Side-chain replacements in a minibinder against a DUF3617 family protein

The target was a DUF3617 family protein from a Betaproteobacteria bacterium, and the sequence used may represent a single domain.

Target sequence: MAGSLALVCSAAAWATLPGVWEVTTSMQGAPSGERKSSATACVNVTQMKSGFEQAMLDISASGTLKGGLKCVVTDLVRSSAGSKWKASCEGPVGAMQGSGAATTEGASASLIQSFELQTPFGARPLKQVLQAKRLGDCK

The starting design was a helical minibinder of 83 residues.

Starting sequence: DPDELAAFFFTLSFLTPDEARRWIRSVAKASGVPGSPRRAVRSLFRRFLAEYLAEADDEDDEEAREQARSIRRYAAEVLEEEQ

Folding the sequences together gives this model.
């Protein structure tokens, strides 16, 4: 199935898969390296109708104590290549605005959010990378 | 203000050791007011710095290593005070 992943991974196909999702989150941009956390939650049909990307970001927020971001997805655009959005988030520094992109492969997804962190020494890039995997049905 | 301190420590993790040292000194000088927010600072400081002080120890810059040791000593005092 390797050569047809873009065609199989249409937004409509994986956006209809409620279930138990595990999200591993990596916060990147610090000189000390990336920081990782993991969380798992059941995503039902109603939550999936609000959007797959929003659901994965909500799981990520529940599992991260350090640098956690609570985000709202806006301006979501889906295509055969994946999805893109604007993110409005609250985190340790207060409100943050950024952008995101996602791709899917089978029962897995990769999401990346990009922000600029304002510091006294200039803006620094900050990235939040999510790897999401469906584990099965909710009970 | 606890929210400002949380933002300070979060931002600190994205700075180079030299930038972090300079900013810490600046904030400490500006906020040398004794009293009320120090316990909030210490709680956030302990949580935030425990992860990053170990990496600062690997710096070849002796001044950065001395700063990291001072921050570690301060964090240890805060951890004892919170018991």
């Amino acid at each position: 199935m390797a050569g047809s992943l873009a065609l199989v991974c249409s937004a409509a196909a994986w956006a209809t898969l409620p279930g138990v999702w595990e999200v591993t989150t990596s916060m990147q941009g610090a000189p000390s390296g990336e920081r990782k956390s993991s969380a798992t939650a059941c995503v039902n049909v109603t939550q999936m109708k609000s959007g797959f990307e929003q659901a994965m970001l909500d799981i990520s927020a529940s599992g991260t104590l350090k640098g956690g971001l609570k985000c709202v997805v806006t301006d979501l655009v889906r295509s055969s290549a994946g999805s893109k959005w604007k993110a409005s988030c609250e985190g340790p520094v207060g409100a943050m605005q950024g952008s995101g992109a996602a791709t899917t492969e089978g029962a897995s997804a990769s999401l990346i959010q990009s922000f600029e962190l304002q510091t006294p020494f200039g803006a620094r890039p900050l990235k939040q990378v999510l790897q999401a995997k469906r584990l099965g049905d909710c009970k | 203000d606890p929210d400002e301190l949380a933002a300070f420590f979060f931002t600190l993790s994205f700075l180079t050791p030299d930038e972090a040292r300079r900013w810490i000194r600046s904030v400490a000088k500006a906020s040398g007011v004794p009293g009320s927010p120090r316990r909030a600072v210490r709680s956030l400081f302990r949580r935030f710095l425990a992860e990053y002080l170990a990496e600062a120890d690997d710096e070849d810059d002796e001044e950065a290593r001395e700063q990291a040791r001072s921050i570690r000593r301060y964090a240890a005092e805060v951890l004892e005070e919170e018991q």

The initial site comprised the target's strand residues L117, R124 and L126 and the loops bearing G29–A30, P92–V93 and T119–F121. The binder met this largely nonpolar surface with its first two helices and the loop between them. All structures and effects on binding described here came from computational prediction, not from laboratory measurement. Each mutant was built on and compared with the best design so far, termed the reference, and replaced residues always belong to the binder.

1. The first mutant combined E19G and Y52F. E19, in helix 2, had packed against target F121 and formed a salt bridge with R124, while Y52, in helix 3, had no stable contact. In a word, the predicted binding was worse. No reliable pose emerged. Glycine cannot form the salt bridge and tends to destabilize helices, either of which may have contributed.

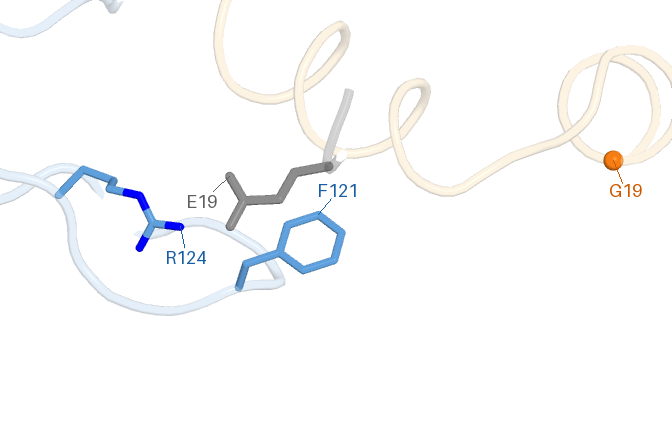
E19G laid onto the earlier pose beside target F121 and R124, with the old side chain in gray, the new in orange and target residues in blue. The close-ups each come from a single predicted structure, whose polar contacts are dashed; only those that persist from model to model count as bonds in the text.

2. E19W replaced the same glutamate with a large aromatic residue, and E55L altered a helix 3 position lacking steady target contact. The mutant was flagged as probably binding more loosely than the reference, and its placement was uncertain. Tryptophan could in principle stack on target F121, but it offers no charge to pair with R124.

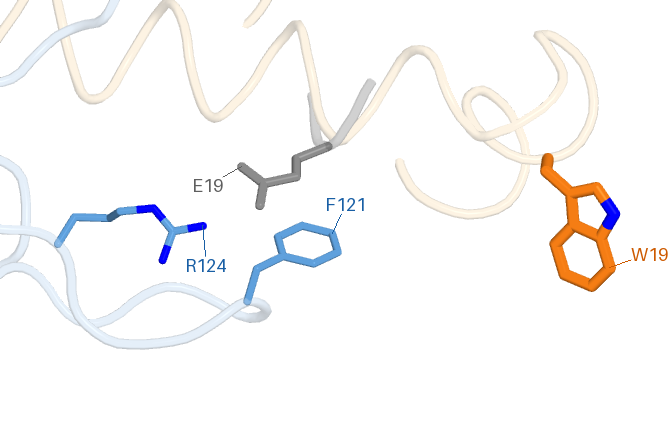
E19W laid onto the earlier pose, with target F121 and R124.

3. A7V, L15I and E51Q were introduced together. A7, in helix 1, had rested on target V93, the loop residue L15 had lain against T119 and F121, and E51 had no persistent partner. The prediction was a worse binder, with no well-defined pose. Valine and isoleucine both branch close to the backbone, which may have fitted poorly, although neither was tested alone.

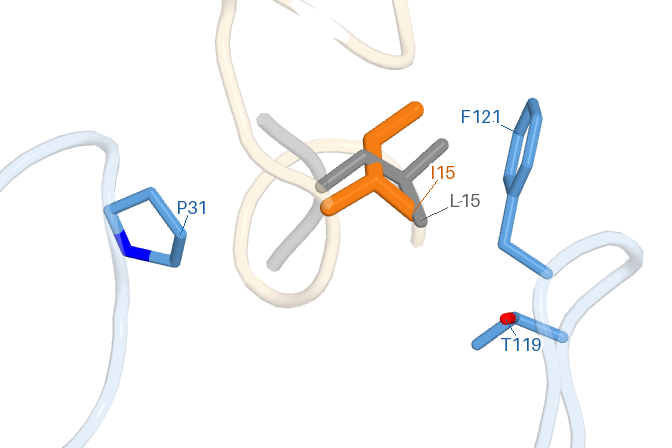
L15I with target P31, T119 and F121.

4. F10R was paired with E19M. F10, in helix 1, had packed against target P92, V93, L117 and L126, and E19 had supplied the salt bridge to R124. According to the model, the pair probably lowered affinity. The binder could not be placed with confidence, plausibly because a charge had been added at a hydrophobic patch and another removed from an ion pair.

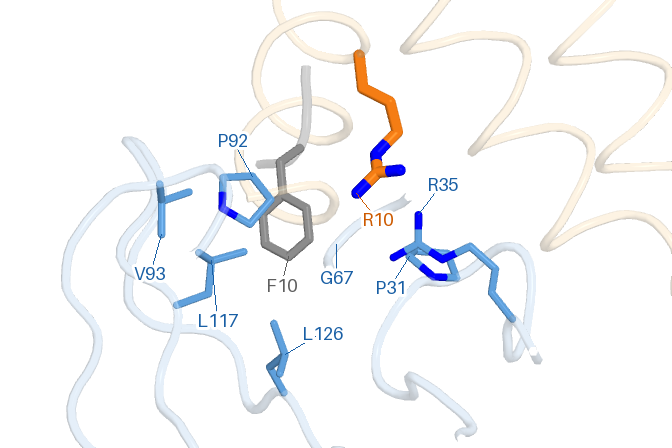
F10R laid onto the earlier pose, with target P31, R35, G67, P92, V93, L117 and L126.

5. E19V again replaced the partner of target F121 and R124, while F48R changed a helix 3 residue with no steady target contact. The computed outcome could be summed up as worse, and no dependable pose was found. Valine cannot pair with R124, and arginine may have disturbed the binder's own packing around position 48.

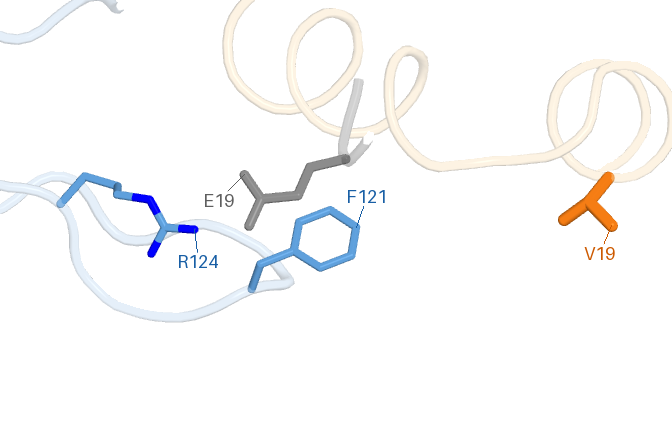
E19V laid onto the earlier pose, with target F121 and R124.

6. E19V was next combined with E51R and Y52W, at helix 3 positions that had not engaged the target consistently. This mutant was marked as probably a looser binder than the reference, and its pose was unresolved. Glycine, tryptophan, methionine and valine at position 19 had now all accompanied losses, suggesting that the acid mattered, though other replacements were always present.

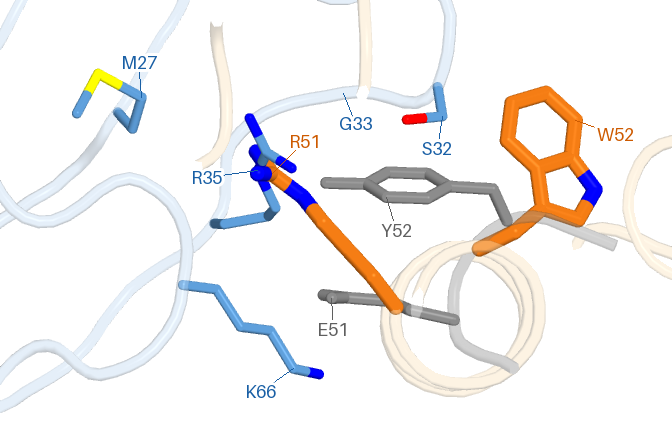
Y52W and E51R laid onto the earlier pose, with target M27, S32, G33, R35 and K66.

7. A7L enlarged the residue facing target V93, and L15M altered the one against T119 and F121. The result was a predicted weaker binder without a reliable pose. Both replacements preserved nonpolar character, so, as in mutant 3, shape may have mattered more than hydrophobicity alone.

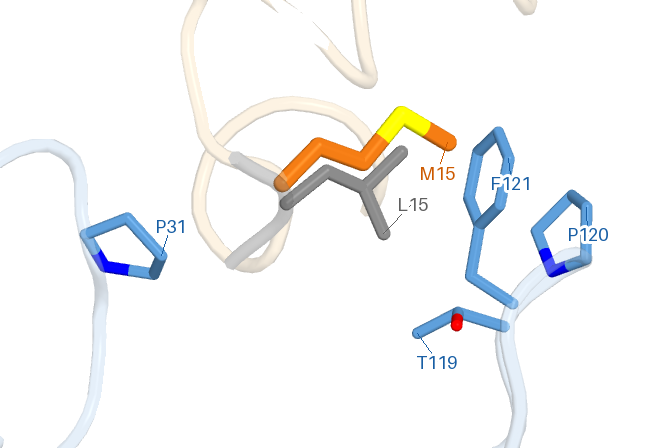
L15M with target P31, T119, P120 and F121.

8. V41L, in helix 3, and E59L, in the following loop, replaced residues that had no stable target contact. By the model's estimate, affinity probably rose, and this mutant became the reference. L41 still had no steady contact, and L59 only grazed target L65. Elsewhere, binder S13 gained a backbone hydrogen bond to target S32, and binder Q67 packed against R35. The benefit may have been indirect, since the new residues' own contacts did little to explain it.

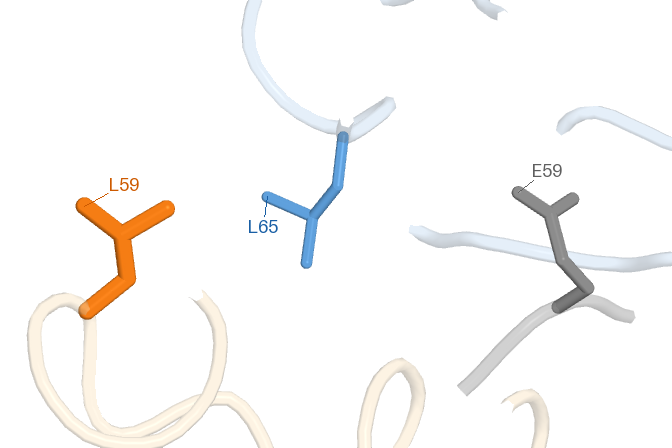
E59L beside target L65, with the old binder laid onto the new pose.

9. F10A, R22M and A56P were made together. F10 had covered target P92, V93, L117 and L126, R22 in helix 2 had lain against F121, and A56 in helix 3 had brushed L65. In short, the prediction was worse, with no trustworthy pose. Alanine removed most of a nonpolar contact surface and proline can disrupt a helix, but their effects could not be separated from that of R22M.

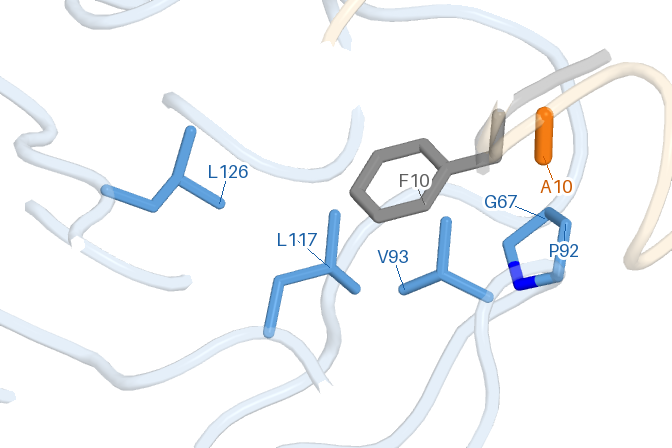
F10A with target G67, P92, V93, L117 and L126.

10. This mutant carried F14M, E19I and E51K. F14, in helix 1, had packed against target G29, A30, L117 and L126, E19 had engaged F121 and R124, and E51 had lightly touched K66. It was flagged as probably far looser in binding than the reference, and could not be positioned reliably. Loss of the ring, loss of the salt bridge and a new positive charge near target K66 were all plausible causes.

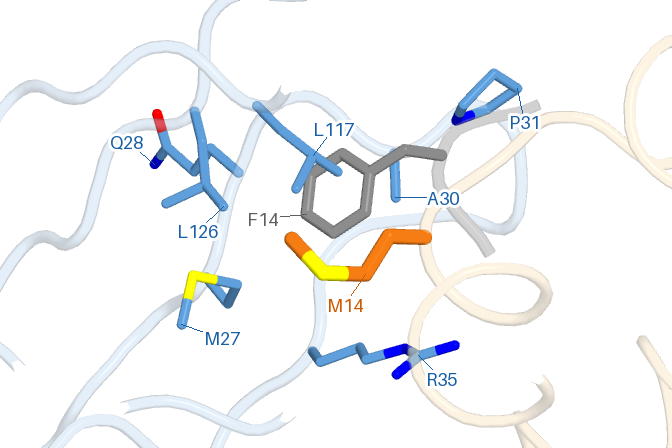
F14M laid onto the earlier pose, with target M27, Q28, A30, P31, R35, L117 and L126.

11. L15Q and W23M changed residues flanking the same target loop, where L15 had contacted T119 and F121, and W23, in helix 2, had contacted P120 and F121. The prediction was a much worse binder with no settled pose. A polar amide and a thinner, flexible side chain presumably enclosed target F121 less well than leucine and tryptophan.

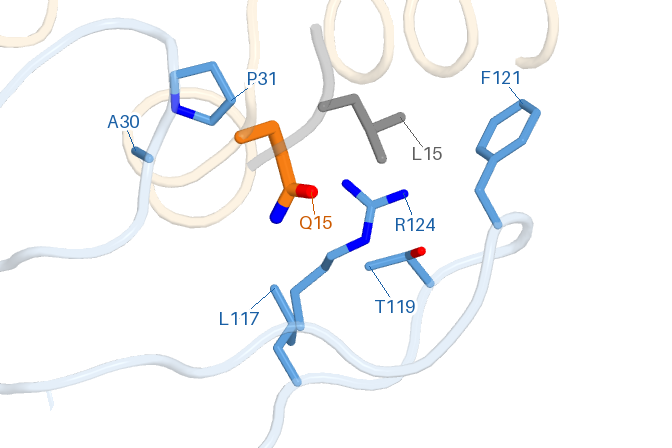
L15Q laid onto the earlier pose, with target A30, P31, L117, T119, F121 and R124.

12. E4Y was combined with Y52S. E4, early in helix 1, had no steady contact, whereas Y52 by now packed against target K66. The model indicated that affinity probably increased greatly, and the mutant became the reference. Y4 lay against target P92 and V93, while S52 only skimmed K66. Binder A7 gained contact with target G68, and F8 with V93. Binder F10 left P92 and V93 and reached L69, and S13 lost its bond to S32. An aromatic ring suits a proline and valine surface, but the smaller residue at 52 may also have helped the binder settle.

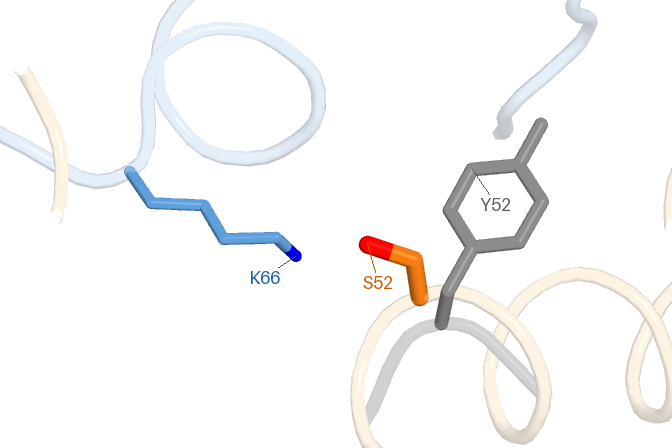
Y52S beside target K66, with the old binder laid onto the new pose.

13. D3E lengthened a helix 1 residue that had grazed target G67, G68 and P92, and A56Y enlarged one that now lacked a stable contact. Put briefly, predicted binding was far worse. E3 packed against target G67 and Y56 made only marginal contact with K66, while binder F8 lost target V93 and binder I71 lost R35. The longer acid may have displaced helix 1, although these changes hardly explained so large a decline.

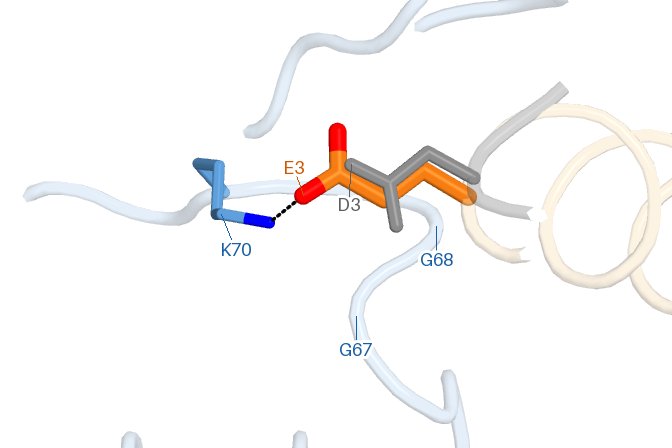
D3E with target G67, G68 and K70.

14. F10I was paired with A28V. In this reference F10 contacted target M27, L65, L69, L117 and L126, while A28, in helix 2, had no lasting target contact. The mutant was marked as probably binding far more loosely, and no reliable pose was obtained. Isoleucine might have covered less of the patch, or valine might have crowded the binder's fold, and the pairing left the cause open.

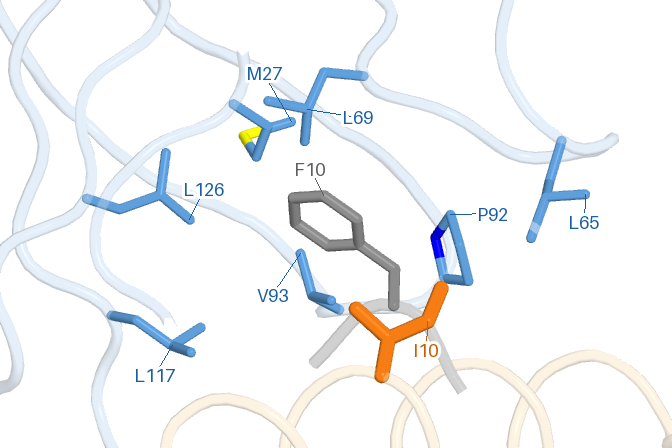
F10I with target M27, L65, L69, P92, V93, L117 and L126.

15. D3H and A7K both lay in helix 1, where D3 had brushed target G67, G68 and P92, and A7 had packed against G68, P92 and V93. The predicted result was a much weaker binder. The pose shifted, with H3 just reaching target P92, and K7 forming a backbone-to-backbone hydrogen bond with P92 and contacting V93. Binder F10 regained V93, but Y4 lost P92 and V93, and F8 lost V93. Lysine was probably too long for this close approach, consistent with the losses accompanying valine and leucine there.

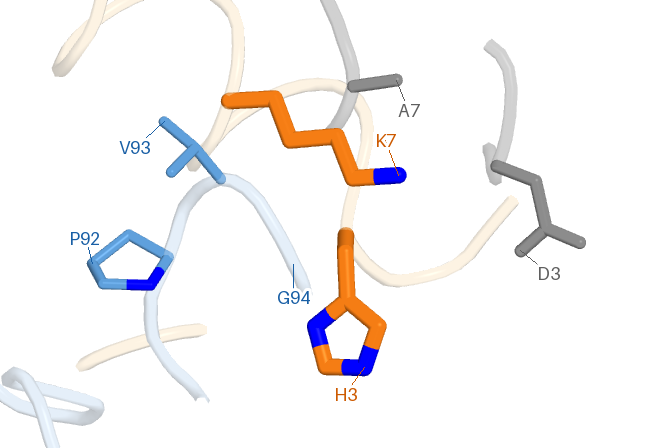
A7K and D3H beside target P92, V93 and G94, with the old binder laid onto the new pose.

16. L15F and L59A replaced loop leucines that had packed against target T119 and F121, and against K36, respectively. According to the model, affinity probably fell sharply. No pose was well supported. Isoleucine, methionine, glutamine and phenylalanine at position 15 had all appeared in poorer mutants, suggesting a fit specific to leucine, though the shortening at 59 could also have contributed.

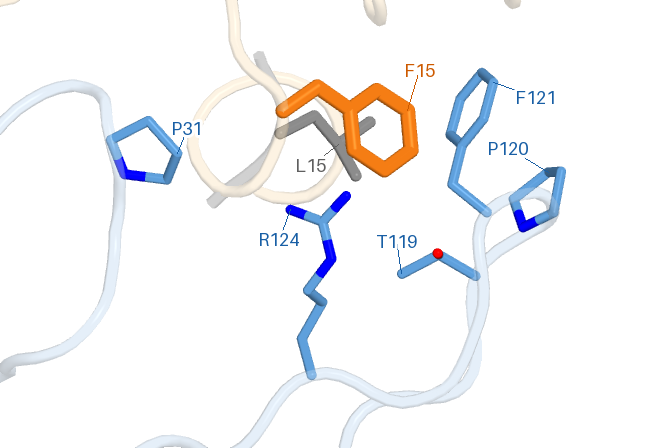
L15F with target P31, T119, P120, F121 and R124.

17. F10I and A56Y returned, now with T11V. F10 had contacted target M27, L65, L69, L117 and L126, T11 had lain against L117 and T119, and A56 had no steady partner. In a word, the predicted binding was better, and this mutant became the reference. I10 packed against target L65, V11 against V93 and T119, and Y56 hydrogen-bonded to the backbone of E34 and K36. Binder E51 gained a salt bridge with target K66, and E55 packed against K36 and S37. Binder F8 lost V93, while E63 lost its salt bridge to K36 and Q67 its bond to that residue's backbone. Valine plausibly suited the nonpolar surroundings better than threonine, but was not tested alone. F10I and A56Y had each appeared in a much poorer mutant, so their effects seemed to depend on accompanying replacements, or had been masked by them.

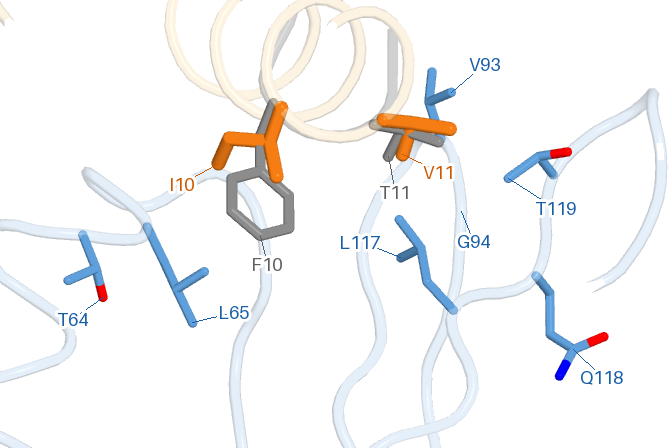
F10I and T11V with target T64, L65, V93, G94, L117, Q118 and T119.

18. D3E, A7G and S13N all fell in helix 1. D3 had skimmed target G67, G68 and P92, A7 had packed against G68, P92 and V93, and S13 had hydrogen-bonded to R35. The mutant was flagged as probably a far looser binder than the reference. E3 contacted target G67 and formed a salt bridge with K70, and binder I10 gained G68 and L69. However, G7 only brushed G68 and V93, and N13 only brushed A30, P31 and R35. Binder E55 lost target K36, while Y56 and Q67 lost their bonds to the backbone of E34 and S32, respectively. The new ion pair apparently could not offset the lost packing and hydrogen bonds.

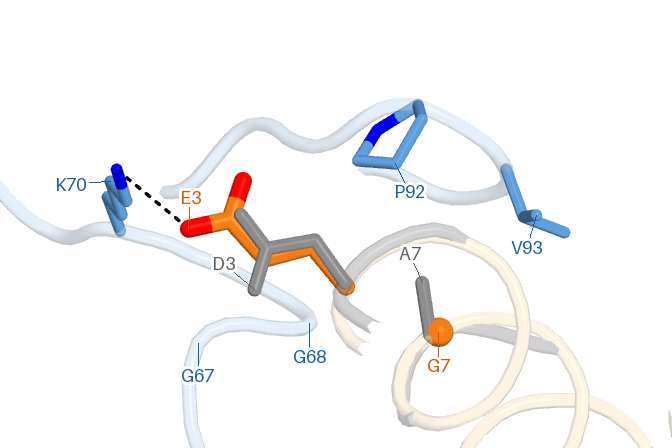
D3E and A7G with target G67, G68, K70, P92 and V93.

The best design overall was mutant 17, which carried E4Y, F10I, T11V, V41L, Y52S, A56Y and E59L. It was predicted to bind far better than the starting design, with a confidently modelled interface.

Final sequence: DPDYLAAFFIVLSFLTPDEARRWIRSVAKASGVPGSPRRALRSLFRRFLAESLAEYDDLDDEEAREQARSIRRYAAEVLEEEQ

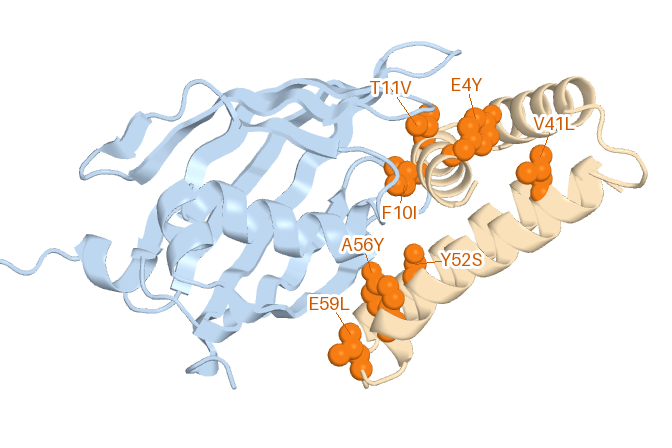
The final complex, with the target in pale blue, the binder in pale orange and side chains differing from the start as orange spheres.

The predictions favored a nonpolar interface centered on helices 1 and 2, although no replacement was tested singly. On the binder, this meant tyrosine at 4 and alanine at 7 against target P92 and V93, hydrophobic residues at 10 and 11 against L65, V93 and T119, and phenylalanine at 14 over M27, G29, A30, L117 and L126. Binder L15, R22 and W23 surrounded target F121, with E19 pairing with R124. A more polar edge completed the site: binder S13 bonded to target R35, E51 paired with K66, and Y56, Q67 and S70 bonded to the target backbone between S32 and K36, while Y74 covered P31 and S32.

The predictions disfavored mutants that removed the acid at binder position 19, replaced L15, put anything larger or smaller than alanine at 7, or placed arginine or alanine at 10. Methionine in place of the rings at 14 or 23, and glutamate or histidine at 3, likewise appeared only in mutants predicted to bind much more weakly.